# Fitting a minibinder to a methyltransferase surface

The binder covers a varied surface of a Class I SAM-dependent methyltransferase: a helix bearing a tryptophan among charged residues, a histidine-containing patch beside the N-terminus, and a hydrophobic helical stretch ending in lysine. All structures and binding effects here are computed from modelled interfaces rather than measured.

Target: MLTVDFSRFPLAPGDRVLDLGCGGGRHAFECYRRGAQVIALDRNAEEIAEVRKWFAAMEEAGEAPAGATATAMEGDALALPFEDETFDRVIISEVMEHIPDDIGVLAEMVRVLKPGGLIAVTVPRWLPEKICWALSDAYHEVEGGHIRIYRGDELLAKMRGAGLRPYGTHHAHGLHSPYWWLKCAFGVDNDGALPVKLYHKLLVWDIVKRPLATRLAESALDPLIGKSFVAYAAKPHRPAEPEHAAEPQQPAEPEQPAEPQQVAAESGA

Starting binder, 83 residues: MDFKEIMRRLEEAMIKLLNRAGGNPDKQKQVLKFFLKVYGFVREYYYYLGDIDPEDVKLIIRRVYEDYGDDEDIFDDFLKVFQ

Each step modifies the parent, the best design so far, and its substitutions carry forward only if predicted binding improves. Residues belong to the binder unless marked as the target's.

## The flanks of the interface

Q: K29 grazes target E60 and A61, and F41 grazes target I207. Do K29E and F41M improve predicted binding?

A: No, they are roughly neutral. M41 rests on target V208, while R63 loses its hydrogen bond to that residue's backbone, possibly an even trade.

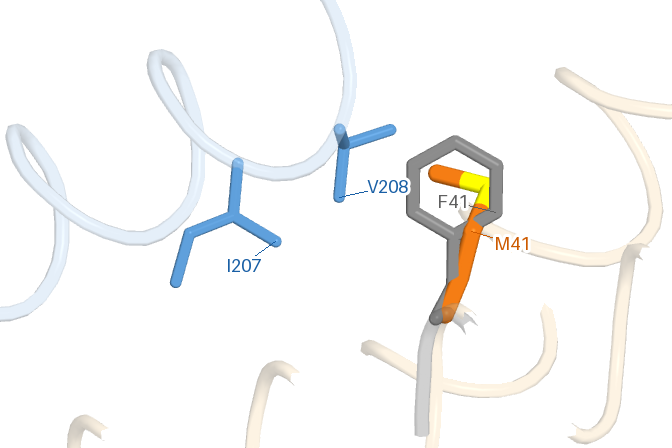
F41M is shown by target I207 and V208, with the old side chain gray, the new one orange and target residues blue. These views use one predicted model apiece and draw its polar contacts as dashes; a bond that most other predictions lack is treated as absent in the text.

Q: E11 pairs with target K53 but lies near the like-charged target E50; E66 pairs with target K209. Would E11Q and E66S strengthen the modelled grip?

A: No, it stays roughly where it was. Both salt bridges disappear, perhaps offset by reduced repulsion from target E50.

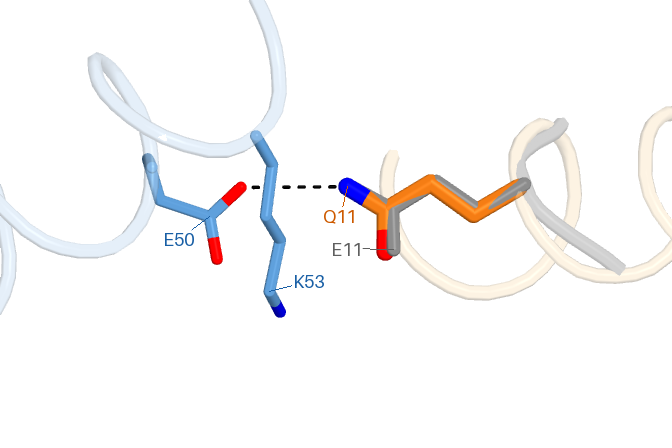
E11Q appears with target E50 and K53.

## Helix 2 and its neighbors

Q: K4 pairs with target E46, R43 meets target E47 and W54, and L49 nestles against target Y179, H200, L203 and I207. Is it true that K4R, R43F and L49V would impair predicted recognition?

A: True, and severely. Both salt bridges go, F43 settles on target G24 and R26, and V49 keeps only target Y179. The losses may add up, but no single cause is isolated.

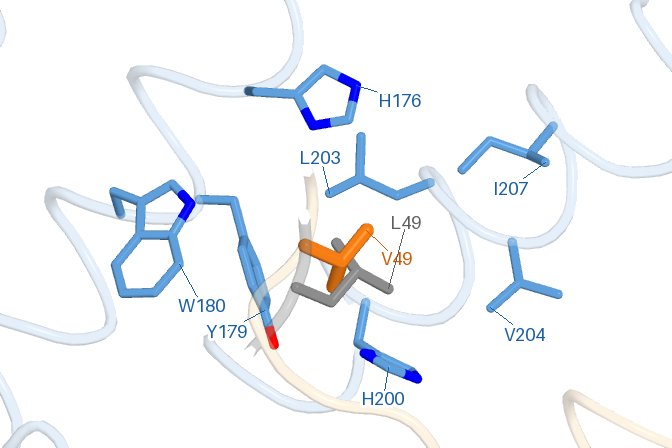
L49V is shown with target Y179, H200, L203 and I207.

Q: K33 touches target A61, D51 hydrogen-bonds to target H200 near target D191, and R63 bonds to the backbone of target V208. Do K33D, D51N and R63F improve computed binding?

A: No, they make it far worse. N51 bonds to target D191 and F63 spreads over target V204, W205, V208 and K209, but the old hydrogen bonds vanish and D33 only grazes target A61. Y47 also leaves target R26, suggesting that the binder sits differently.

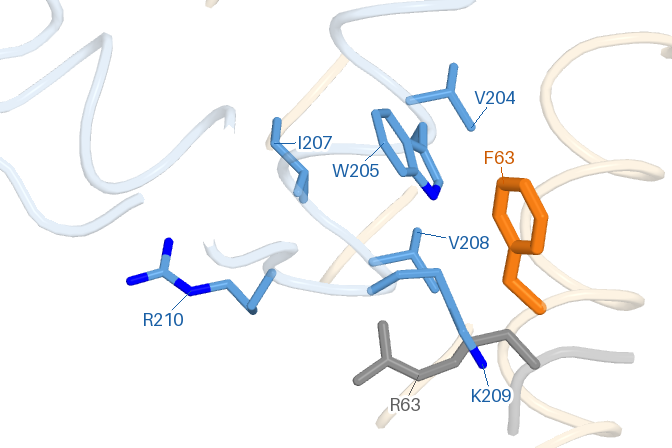
R63F appears with target V204, W205, V208 and K209.

Q: Y39 lies on target W54 and hydrogen-bonds to target E50. Y48 bonds to target M1, R26 and H173 and touches target H176. Would Y39A and Y48F strengthen the predicted grip?

A: Yes, and this becomes the parent. A39 still touches target W54. F48 keeps the ring's packing and a backbone hydrogen bond to target W180. Burying a hydroxyl means stripping away its water, and the lost bonds may not have repaid that cost. Either substitution could supply the gain.

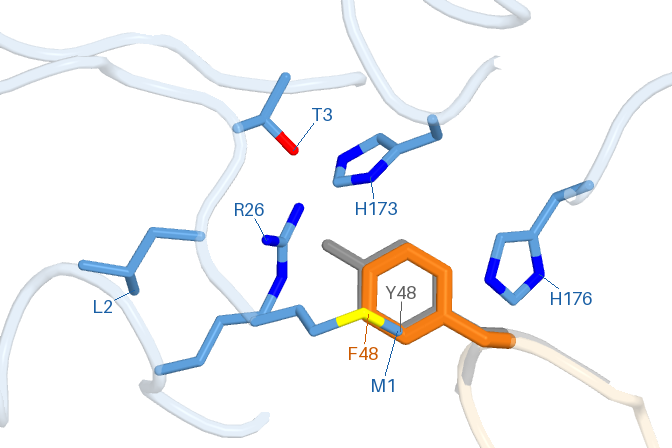
Y48F is shown among target M1, R26, H173 and H176.

Q: E11 lies near target E50, while R43 touches target W54 and bonds to the backbone of target G24. E11Y and R43Y would impair modelled recognition. True?

A: Not true; it stays steady. Y11 only skims the target. Y43 leaves target W54 but preserves the backbone bond, so arginine appears replaceable here.

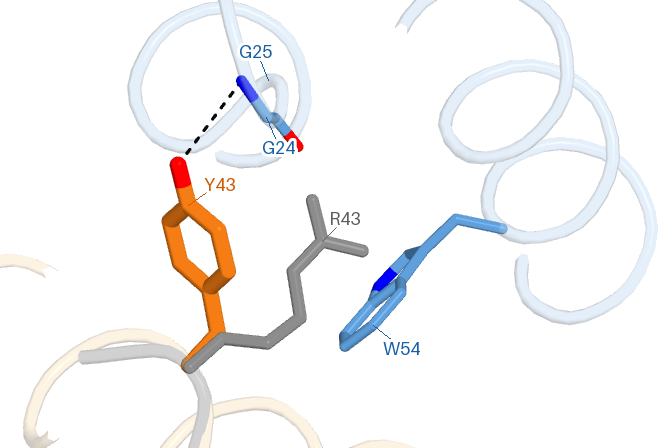
R43Y appears with target G24, G25 and W54.

## The target's hydrophobic patches and their charged rims

Q: Y45 rests on target H200 and V204; D77 makes no lasting contact. Do Y45I and D77G improve predicted binding?

A: Yes, and both carry forward. I45 meets target V204 and I207, F48 gains target R26, and the backbone of L49 bonds to target K183. A branched aliphatic side chain plausibly suits this greasy patch, although G77, still without a partner, could help indirectly.

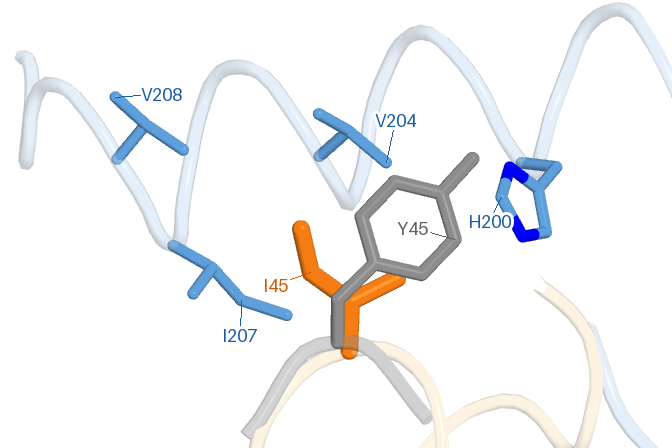
Y45I is shown with target H200, V204, I207 and V208.

Q: K33 touches target A61, L36 covers target W54, A57, M58 and E63, and D53 pairs with target K201. Would K33R, L36K and D53H strengthen the computed grip?

A: No, it stays about level. Binder R33 loses contact, and H53 trades the salt bridge for packing against target H200. K36 pairs with target E63 but approaches target R33, so attraction and repulsion may cancel.

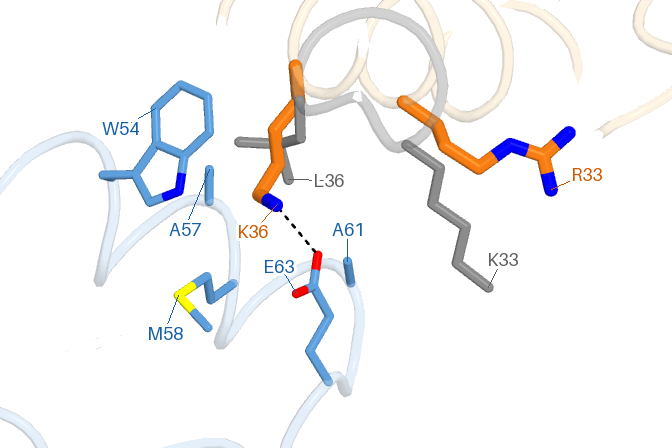
L36K and K33R appear with target W54, A57, M58, A61 and E63.

Q: F35 touches target W54, L59 has no stable partner, and R63 lies against target V208 and K209. F35W, L59Y and R63E would impair predicted recognition. True?

A: Not true; it improves, giving a new parent. W35 spans target W54 and A57, Y59 reaches target V204 and V208, and binder E63 forms a salt bridge with target K209. Broader packing and the switch from repulsion to attraction may both contribute.

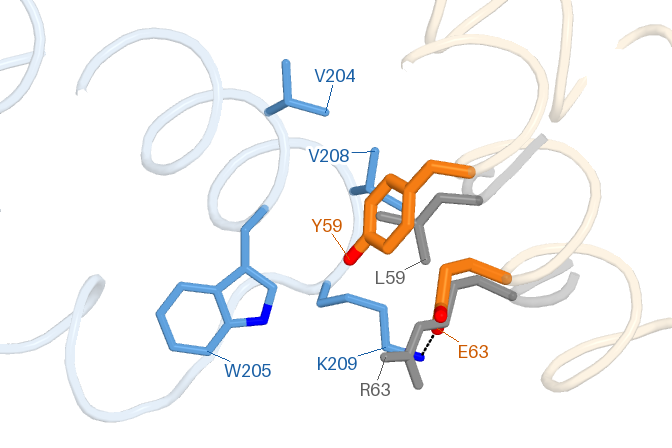
R63E and L59Y are shown with target V204, W205, V208 and K209.

Q: L36 covers target W54, A57, M58 and E63, while the binder's own E63 pairs with target K209. Do L36K and E63Q improve modelled binding?

A: No, they are roughly neutral. K36 again meets both target E63 and target R33, its long stem apparently standing in for leucine. Q63 holds target K209 through a hydrogen bond.

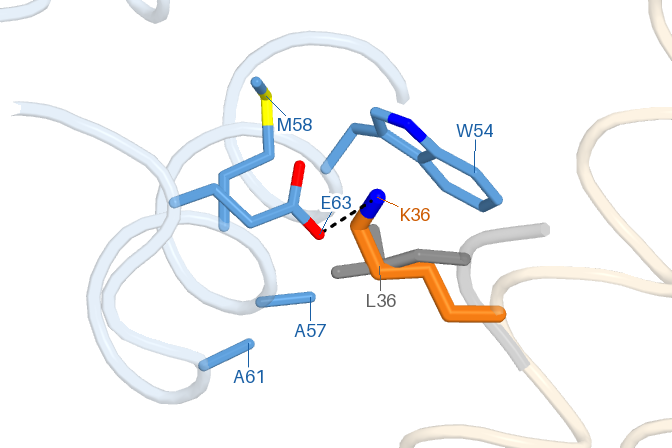
L36K appears with target W54, A57, M58 and E63.

## The binder's loop and the helix leading into it

Q: E11 pairs with target K53. D51 abuts the like-charged target D191, and its backbone bonds to target H200. Would E11D and D51H strengthen the predicted grip?

A: No, it hardly moves. D11 keeps the salt bridge but nears target E50. H51 keeps the backbone bond and rests on target D191 and H200. One repulsion may simply replace another.

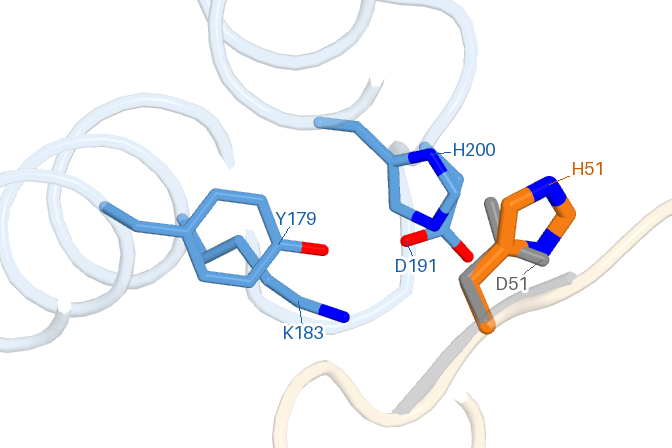
D51H is shown with target Y179, K183, D191 and H200.

Q: F41 lies on target I207 and V208, and D51 on target D191. F41L and D51H would impair computed recognition. True?

A: Not true; it holds steady. L41 keeps the same partners, suggesting that a ring is unnecessary. H51 again removes the like-charge pairing without evident benefit.

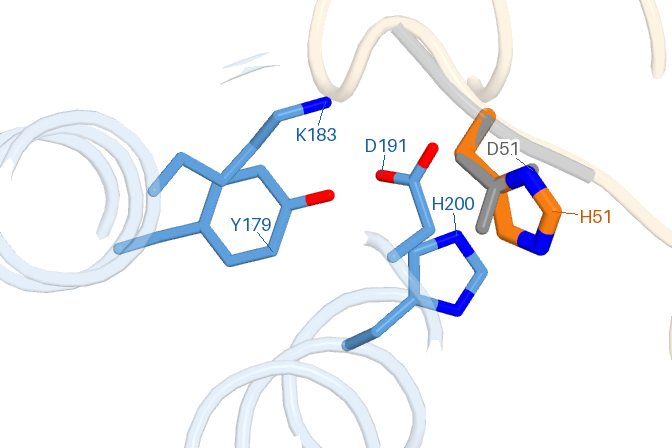
D51H appears near target D191 and H200.

Q: L36 covers target W54, A57, M58 and E63, I45 meets target V204 and I207, and G50 brushes target W180 and K183. Do L36F, I45F and G50D improve predicted binding?

A: No, they make it much worse. Both rings retain the old partners, F45 adds target V208, and D50 presses on target W180. Elsewhere, E11 loses its salt bridge and D51 its backbone bond. Crowding by the rings, or a stiffer, more acidic loop, could be responsible.

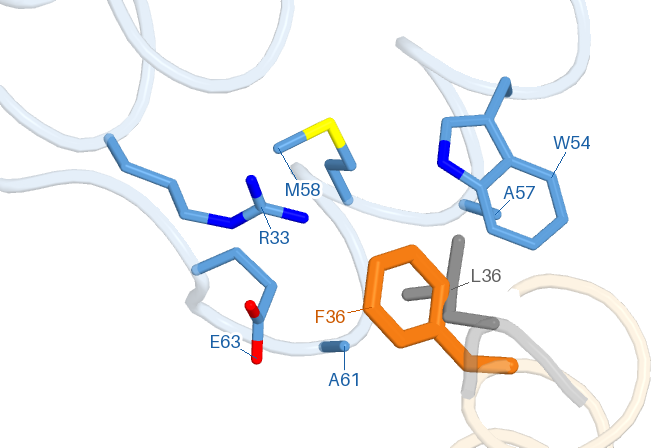
L36F is shown with target R33, W54, A57, M58 and E63.

Q: R43 contacts target G24 and W54; L49 contacts target Y179, K183, H200, L203 and I207; D51 contacts target D191 and H200. Would R43M, L49V and D51T strengthen the modelled grip?

A: No, it stays roughly where it was. Hydrogen bonds to target G24, K183 and H200 go, though D56 gains one to target H200. V49 retains target Y179, H200 and L203, perhaps explaining why valine is tolerated in this setting.

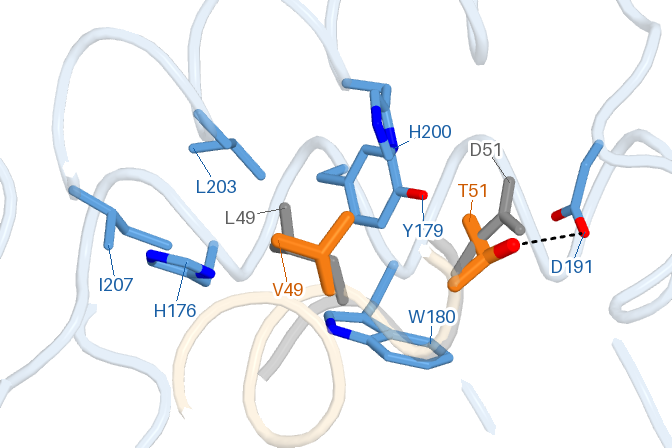
L49V and D51T appear with target Y179, D191, H200 and L203.

Q: With L49 and D51 starting from those same contacts, L49V and D51F would impair predicted recognition. True?

A: Not true; it is about unchanged. V49 gives up target K183 and I207, while F51 lies against target D191 and H200. That packing, with a new bond from D56 to target H200, may compensate.

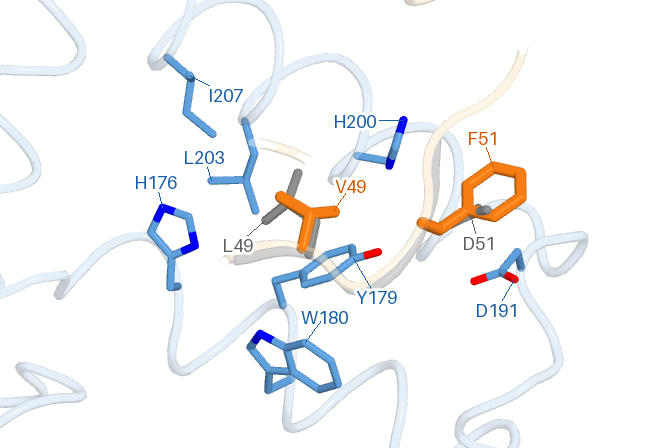
L49V and D51F are shown with target Y179, D191, H200 and I207.

## The ends of helix 2

Q: K29 touches target A61, and Y47 touches target R26. Do K29V and Y47D improve computed binding?

A: No, they are roughly neutral. V29 keeps its partner, D47 loses contact, and R43 switches to a salt bridge with target E47. The tyrosine's packing seems dispensable here.

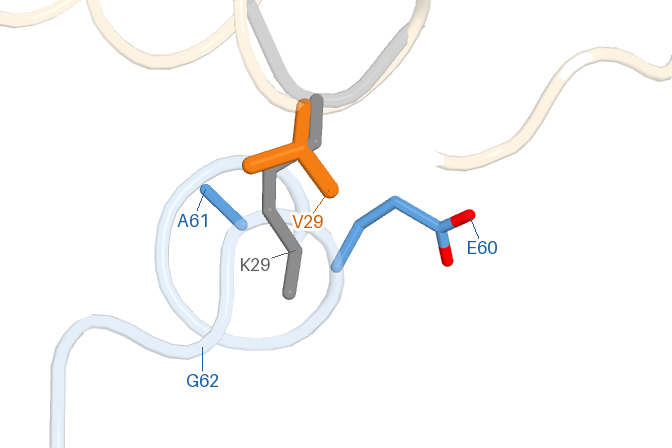
K29V appears with target E60, A61 and G62.

Q: K29 rests on target A61, and L32 on target E60. Would K29L and L32Y strengthen the predicted grip?

A: No, it remains about the same. L29 keeps its contact, and Y32 adds target A57 and A61. Extra coverage at this edge apparently contributes little.

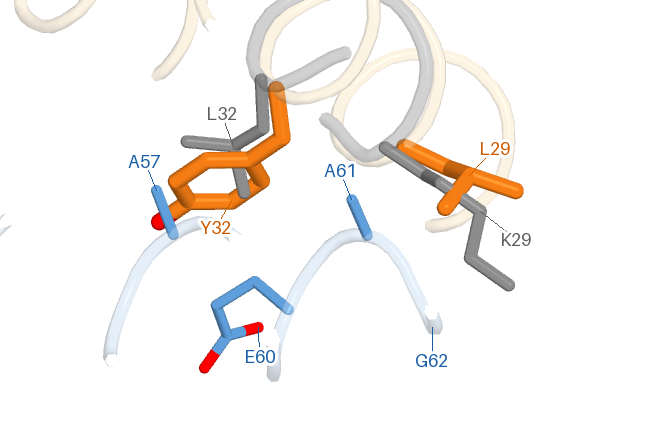
L32Y and K29L are shown with target A57, E60, A61 and G62.

## The whole interface

The best design carries F35W, Y39A, Y45I, Y48F, L59Y, R63E and D77G. Its interface is modelled with confidence, and its predicted binding is far better than the starting binder's.

Final binder: MDFKEIMRRLEEAMIKLLNRAGGNPDKQKQVLKFWLKVAGFVREIYYFLGDIDPEDVKYIIREVYEDYGDDEDIFDGFLKVFQ

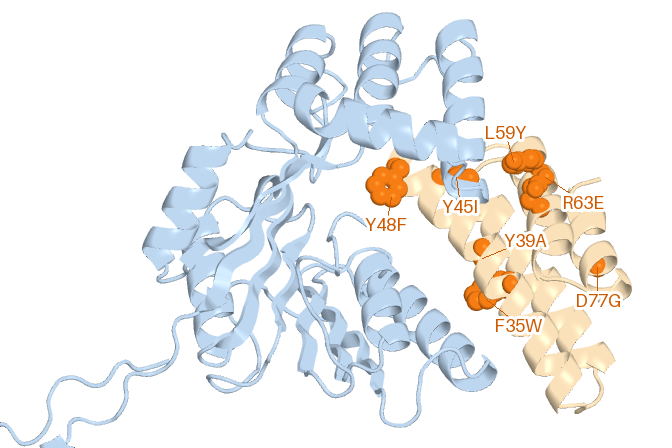
The final complex shows the target in pale blue, the binder in pale orange, and side chains that differ from the start as orange spheres.

The predictions favor a largely nonpolar face on helix 2, though every gain comes from grouped substitutions. W35, L36 and a small A39 surround target W54. Phenylalanine at 48 fits among target M1, R26, H173 and H176 without needing a hydroxyl. Aliphatic I45 and L49 cover target Y179, L203, V204 and I207, supported by phenylalanine or leucine at 41. On helix 3, the predictions favor an aromatic residue at 59 over target V204 and V208, and glutamate or glutamine at 63 facing target K209.

Positions 11, 29, 43 and 51 accept several side chains with little predicted change. The combinations to avoid are those that enlarge 36 and 45 while replacing G50 with aspartate, shorten 49 while removing the salt bridges at 4 and 43, or join a bulky ring at 63 with K33D and D51N.